Mutating an antibody Fv against a KEOPS complex Pcc1-like subunit

The target is the KEOPS complex Pcc1-like subunit from Methanomicrobiales: MMHQAVFRVETHQAQIICKSINPESEDENPGRSFGRCRMCTENILEISLDASDLSALRAALNTWLRQIQVASEMIDRTQI

The starting Fv, numbered sequentially along each chain: VH: QVHLQQSGAELMKPGASVKISCKATGYTFTTNYVEWVKQRPGHGLEWLGEIHVDTGYAHYNEKFKGKATFTTDTSSNTAYMQLSSLTSEDSAVYYCSRASSFIPFDYWGQGTSVTVSS VL: DIVMTQATPSIPVTPGESVSISCRSNKSVTKSNGNNYLYWFLQRPGQSPRLLIFRISHRASGVPDRFSGSGSGTAFTLRISRVEAADVGIYFCLQEDFDPDTFGAGTKLELK

Every structure and effect described here comes from a computer prediction, and none has been measured.

1. Problem: What is the predicted verdict on VL His58→Tyr? Solution: Neutral. In CDR-L2, the histidine only grazes target Met2 and Phe34, whereas the larger tyrosine rests against target Met1 and Phe34. Meanwhile, VH Thr55 loses its close fit against target Cys40, which may cancel any benefit. The starting design remains the parent sequence.

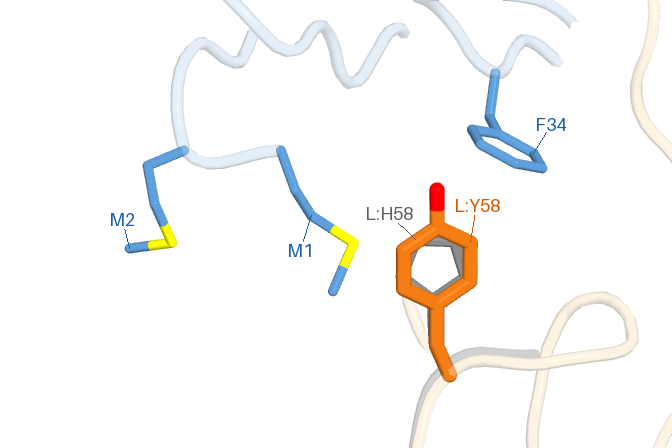
VL His58→Tyr, with the old side chain in gray, the new one in orange and target Met1, Met2 and Phe34 in blue. In every panel, a dashed line is a polar contact in that particular model; some don't hold up in repeat predictions, and the text doesn't count them.

2. Problem: Judge the VH Ser100→Tyr mutant: does predicted binding drop? Solution: No, it climbs. The CDR-H3 serine hydrogen-bonds to target Arg38 through its backbone, while the tyrosine merely brushes target Gln4. However, the Fv settles differently: the VH Ser101 backbone takes over the bond to target Arg38, VH Phe102 meets target Phe34, and VH Tyr33 bonds to target Glu46. VH Glu35 and Glu50 lose their salt bridges to target Arg38. The gain probably comes from this repositioning, and the mutant becomes the parent sequence.

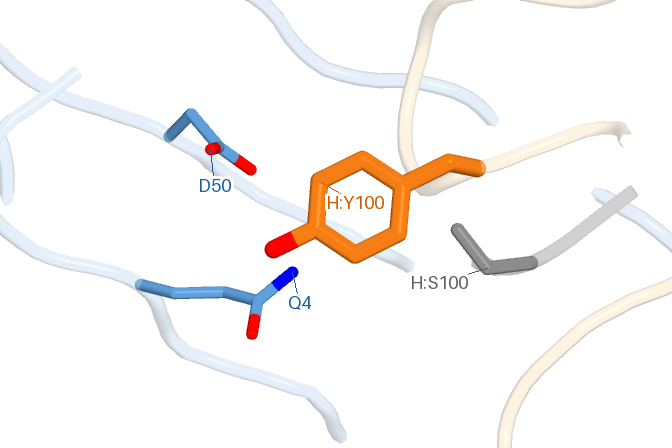
VH Ser100→Tyr, shown with target Gln4 and Asp50.

3. Problem: What happens to predicted affinity when VL Ser32→Asn is introduced? Solution: It holds steady. The CDR-L1 serine has no lasting contact with the target. With asparagine, the backbone here hydrogen-bonds to target Asn22, but VL Gly34 gives up its own bond to that residue. This looks like an even trade, and the mutation is set aside.

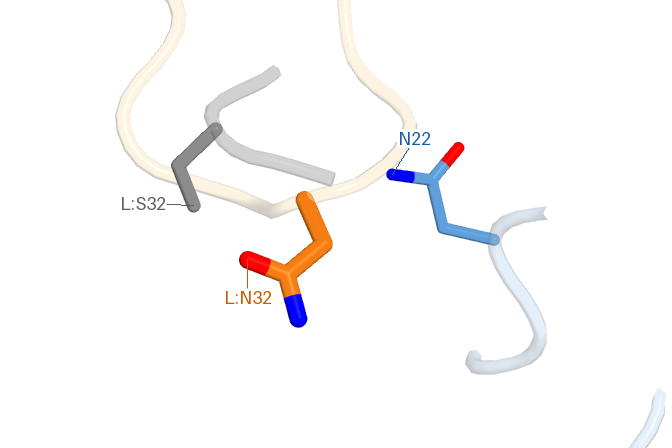
VL Ser32→Asn beside target Asn22.

4. Problem: What is the predicted verdict on VL Tyr37→Phe? Solution: Detrimental. Either ring lies against target Arg36, so this CDR-L1 contact does not explain the decline. The missing hydroxyl may matter indirectly: the backbone bonds from VH Ser101 to target Arg38 and from VL Gly34 to target Asn22 disappear, although VH Glu35 and Glu50 regain their salt bridges to target Arg38. The tyrosine stays.

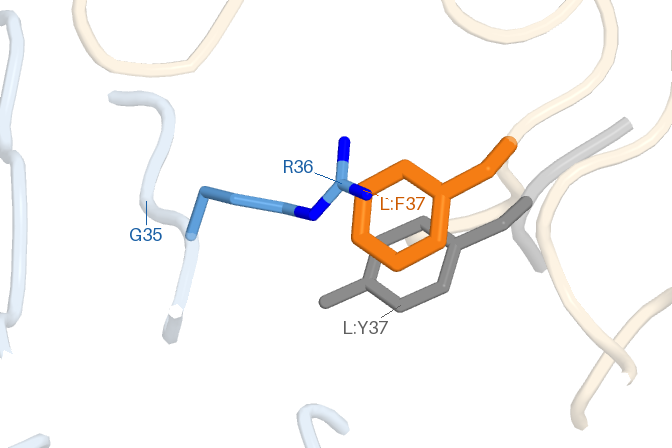
VL Tyr37→Phe, shown with target Gly35 and Arg36.

5. Problem: Judge the VH Ser101→Arg + VL Ser32→Asn mutant: does predicted binding drop? Solution: No, it climbs. VH Ser101 hydrogen-bonds to target Asp50 and, through its backbone, to target Arg38. The long, positive arginine keeps that backbone bond, forms a salt bridge with target Asp50, lies along target Gln4 and Ser48, and bonds to the backbone of target Ala5 and Leu49. VL Asn32 just skims target Asn22 and Ser25. Since the asparagine alone was neutral, the arginine plausibly contributes, though the pair may act together. Both enter the parent sequence.

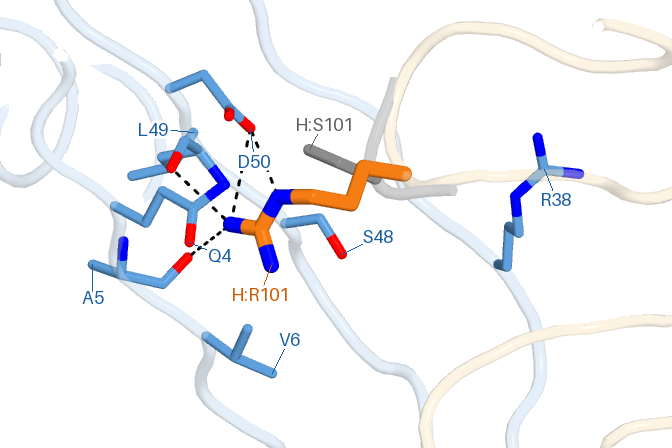
VH Ser101→Arg among target Gln4, Ala5, Arg38, Ser48, Leu49 and Asp50.

6. Problem: What happens to predicted affinity when VL His58→Tyr is introduced into this parent sequence? Solution: It rises. The histidine now sits against target Phe34, and the tyrosine keeps that contact while extending to target Gly31. The same mutation was neutral in mutant 1, so the intervening changes seem to have placed the larger ring where it can cover useful surface. It is carried forward.

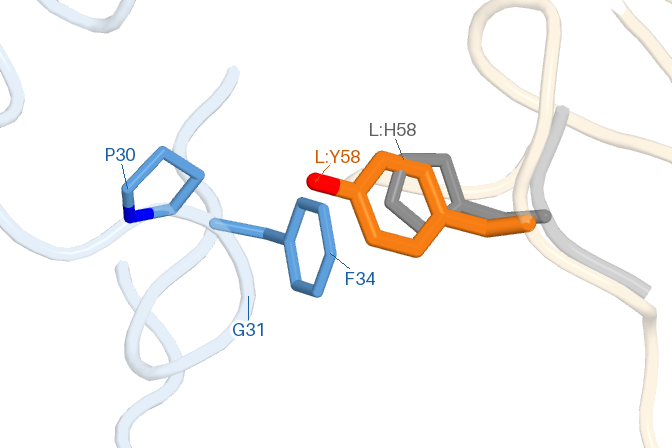
VL His58→Tyr near target Pro30, Gly31 and Phe34.

7. Problem: What is the predicted verdict on VH Phe102→Pro + VL Tyr39→His? Solution: Strongly detrimental. The proline still touches target Phe34 and Asp50 and adds Gly35, but neighboring VH Arg101 loses its bonds to the backbone of target Ala5 and Leu49. VL His39 lacks the tyrosine's light contact with target Arg36. Proline restricts the backbone and may distort CDR-H3, but neither mutation is tested alone. Both are discarded.

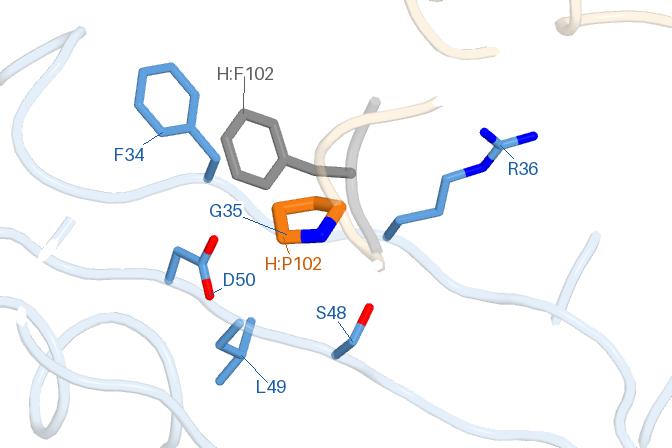
VH Phe102→Pro, shown with target Phe34, Gly35 and Asp50.

8. Problem: Judge the VH Tyr57→Asp + VH Arg101→Gly mutant: does predicted binding drop? Solution: Yes, it drops sharply. The complex cannot be modelled reliably, so the new contacts are unknown. In the parent sequence, the CDR-H2 tyrosine covers target Met39, Cys40, Thr41 and Glu42, where a short, negative aspartate would cover less and might repel the glutamate. Glycine also removes the side chain that pairs with target Asp50. Either loss could contribute, and neither mutation is kept.

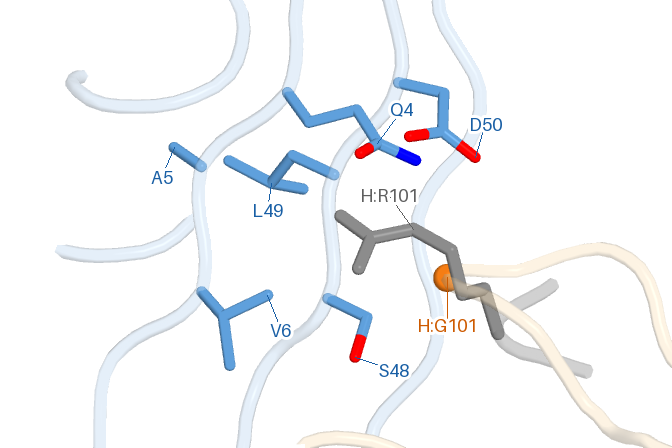
VH Arg101→Gly, shown with target Gln4, Ala5, Ser48, Leu49 and Asp50.

9. Problem: What happens to predicted affinity when VH Arg101→Ser + VL Tyr37→Phe is introduced? Solution: It falls. The serine retains hydrogen bonds to target Arg38 and Asp50 but lacks the arginine's charge and reach. VL Phe37 leans on target Arg36 as the tyrosine did, while VH Glu35 and Glu50 lose their salt bridges to target Arg38. The phenylalanine is a suspect, having lowered predicted binding by itself in mutant 4. The parent sequence is unchanged.

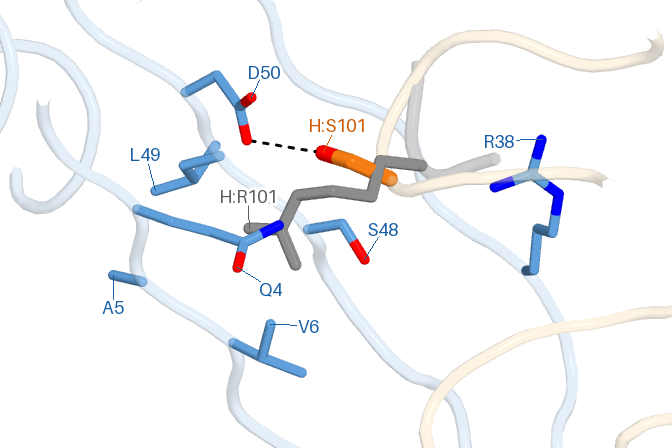
VH Arg101→Ser among target Gln4, Arg38, Ser48 and Asp50.

10. Problem: What is the predicted verdict on VH Thr55→Ala + VH Pro104→Asn? Solution: Detrimental. The CDR-H2 threonine nestles against target Cys40 and Thr41 and hydrogen-bonds to the Cys40 backbone. Alanine, having no hydroxyl, keeps only the nonpolar contact with target Cys40. VH Asn104 bonds to target Arg38, which the proline scarcely reached, but VH Glu35 and Glu50 no longer pair with that arginine. The new bonds apparently fail to repay the losses, and the blame cannot be divided. Both mutations are dropped.

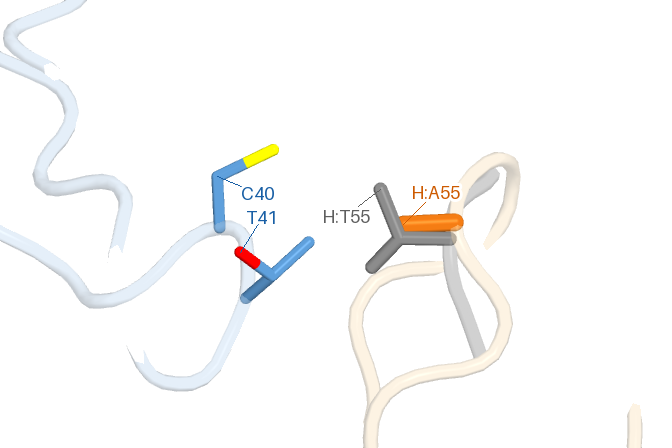
VH Thr55→Ala beside target Cys40 and Thr41.

11. Problem: Judge the VH Tyr57→Arg + VL Glu96→Asp mutant: does predicted binding drop? Solution: Yes, it drops steeply, and no dependable arrangement of the complex emerges. Arginine replaces the flat ring lying over target Met39 to Glu42 with a flexible, charged chain. In CDR-L3, aspartate keeps the glutamate's charge but may be too short to sustain its salt bridge with target Arg36. Both explanations remain conjecture, and the parent sequence stands.

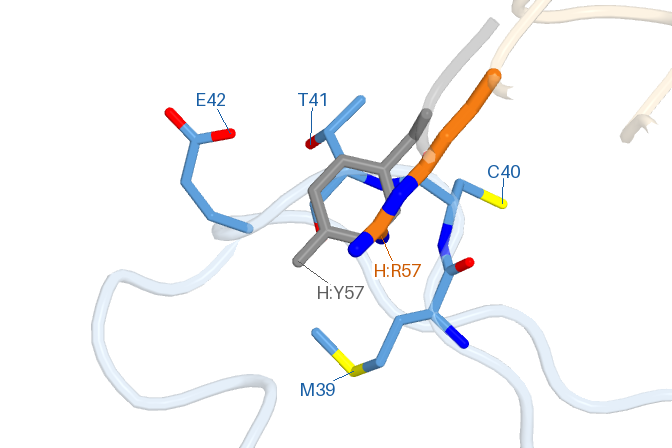
VH Tyr57→Arg, shown with target Met39, Cys40, Thr41 and Glu42.

12. Problem: What happens to predicted affinity when VH Arg101→Ser is introduced alone? Solution: It holds steady. The arginine's salt bridge and wider contacts go, but serine still hydrogen-bonds to target Asp50 and Arg38, and VH Phe102 picks up target Gly35. With VL Tyr58 present, a small polar residue seems sufficient here. This also points to VL Tyr37→Phe as the main liability in mutant 9. The parent sequence keeps its arginine.

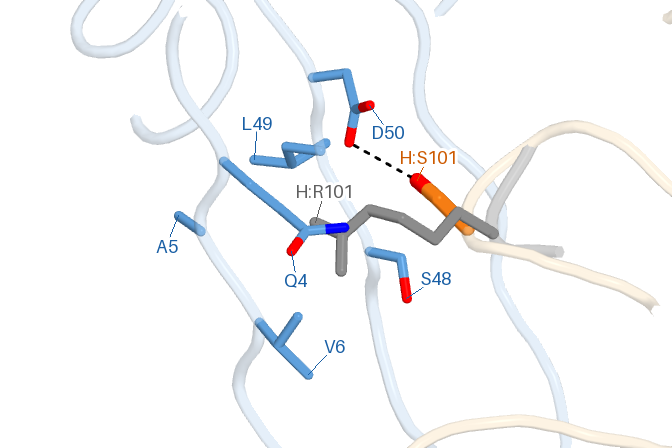
VH Arg101→Ser, shown with target Gln4, Ala5, Ser48, Leu49 and Asp50.

13. Problem: What is the predicted verdict on VH Ala99→Gly + VL Tyr37→Val? Solution: Strongly detrimental. Glycine loses the alanine's faint contact with target Arg38, and valine falls short of target Arg36, where the tyrosine ring rested. The Fv moves, and VH Arg101 trades contacts with target Gln4, Ala5 and Arg38 for Val6, Arg36 and Glu46. Losing the ring is a plausible cause, though glycine may also loosen CDR-H3. Neither mutation is retained.

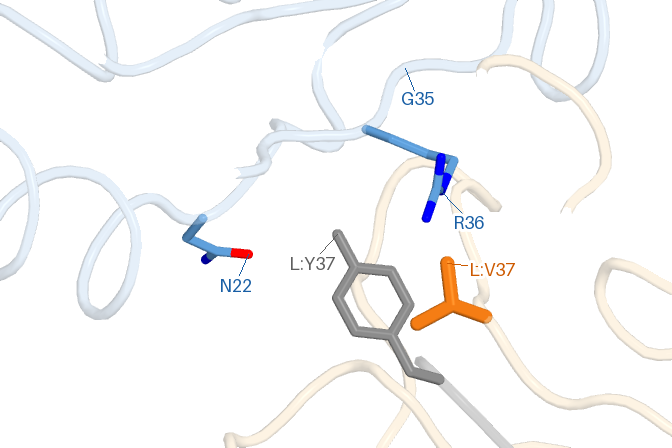
VL Tyr37→Val near target Asn22, Gly35 and Arg36.

14. Problem: Judge the VH Tyr57→Phe + VL Pro100→Thr mutant: does predicted binding drop? Solution: No, it climbs. Phenylalanine covers target Met39 to Glu42 just as tyrosine did, so the hydroxyl appears dispensable. Neither proline nor threonine at VL 100 makes lasting contact with the target. Elsewhere, the backbones of VL Lys31, Asn32 and Asn33 gain hydrogen bonds to target Glu24, which stops pairing with VL Arg55. Removing the CDR-L3 proline might let nearby loops adjust, but neither mutation can be credited alone. Both join the parent sequence.

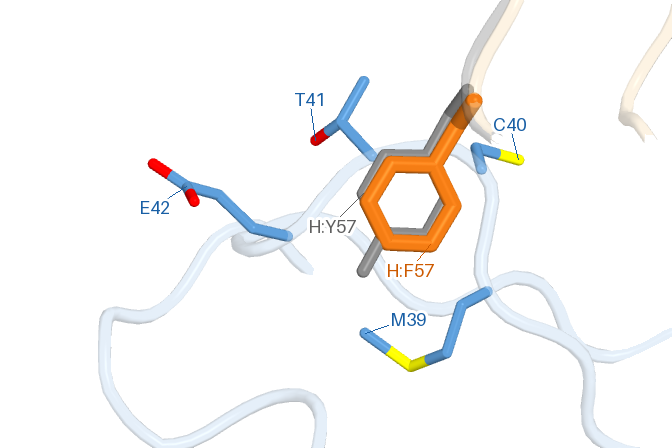
VH Tyr57→Phe against target Met39, Cys40, Thr41 and Glu42.

15. Problem: What happens to predicted affinity when VH Ile103→Trp is introduced? Solution: It falls. The isoleucine lies at the fringe of target Arg38, whereas the bulky tryptophan reaches target Met2. VH Arg101 then loses its hydrogen bonds to target Ala5, Arg38 and Leu49, suggesting that the large ring pushes CDR-H3 out of place. The isoleucine stays.

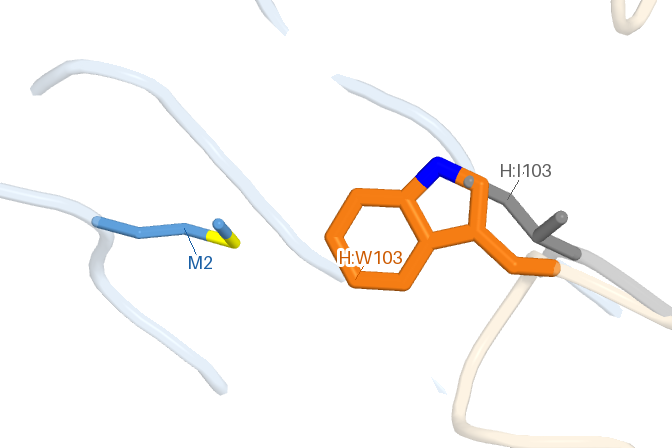
VH Ile103→Trp beside target Met2.

16. Problem: What is the predicted verdict on VH Tyr33→Asn? Solution: Neutral. The CDR-H1 tyrosine lies against target Arg38 and Met39 and bonds to the Met39 backbone, while asparagine only grazes target Arg36. Other contacts rearrange, perhaps in compensation: VH Glu35 and Glu50 form salt bridges with target Arg36 as VL Tyr37 leaves it, and VH His52 bonds to target Glu46. The mutation is not adopted.

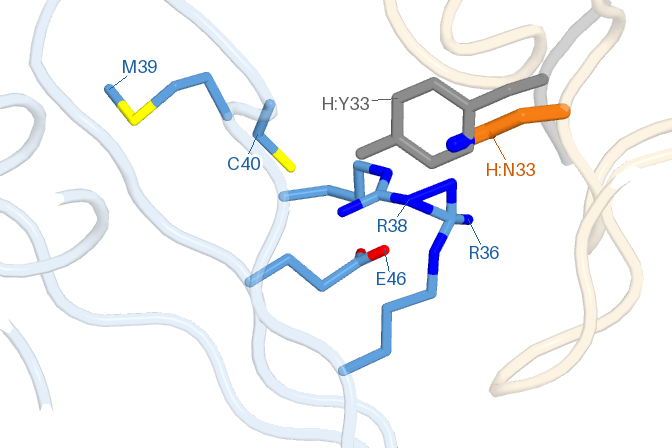
VH Tyr33→Asn, shown with target Arg36, Arg38, Met39 and Glu46.

17. Problem: Judge the VH Phe102→Ser + VL Phe54→Ile mutant: does predicted binding drop? Solution: No, it holds steady. Like the ring it replaces, the serine touches target Phe34, and it now hydrogen-bonds to target Asp50 through both side chain and backbone. The framework isoleucine loses contact with target Phe34, which VH Ile103 now meets. These gains may offset the lost aromatic surface and the bonds VH Arg101 gives up to target Ala5 and Leu49. The parent sequence is retained.

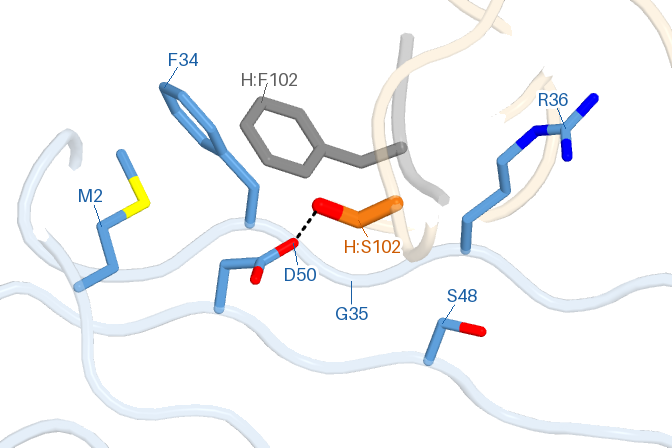
VH Phe102→Ser among target Phe34, Gly35, Ser48 and Asp50.

The best design overall is mutant 14, which carries VH Tyr57→Phe + VH Ser100→Tyr + VH Ser101→Arg + VL Ser32→Asn + VL His58→Tyr + VL Pro100→Thr. It is predicted to bind far better than the starting Fv, and its interface is modelled with confidence.

Its sequence is: VH: QVHLQQSGAELMKPGASVKISCKATGYTFTTNYVEWVKQRPGHGLEWLGEIHVDTGFAHYNEKFKGKATFTTDTSSNTAYMQLSSLTSEDSAVYYCSRAYRFIPFDYWGQGTSVTVSS VL: DIVMTQATPSIPVTPGESVSISCRSNKSVTKNNGNNYLYWFLQRPGQSPRLLIFRISYRASGVPDRFSGSGSGTAFTLRISRVEAADVGIYFCLQEDFDTDTFGAGTKLELK

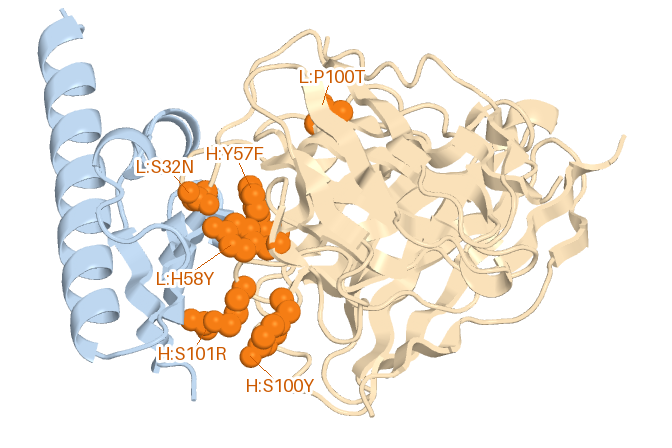
The whole final complex, with the target in pale blue, the binder in pale orange and the side chains that differ from the start as orange spheres.

The predictions favor aromatic rings at several places on this target: VH 57 over target Met39 to Glu42, tyrosine at VL 58 against target Gly31 and Phe34, and tyrosine specifically at VL 37 against target Arg36. Tyrosine at VH 100 is also favored, apparently for how it positions the Fv.

The favored polar contacts come from VH 101, where arginine or serine engages target Asp50, from the VH Thr55 hydroxyl at the backbone of target Cys40, and from VL Glu96 opposite target Arg36. The best design also sets the CDR-L1 backbone against target Glu24, and VL Phe98 and Asp99 against target Lys19. Salt bridges to target Arg38 come and go without tracking the outcome, and the rings at VH 33, VH 102 and VL 54 appear replaceable when other contacts compensate.

The predictions argue against phenylalanine at VL 37 and tryptophan at VH 103. Less certainly, because they appear only alongside other mutations, they also disfavor a charge at VH 57, valine at VL 37, alanine at VH 55, and proline or glycine at the CDR-H3 positions tried.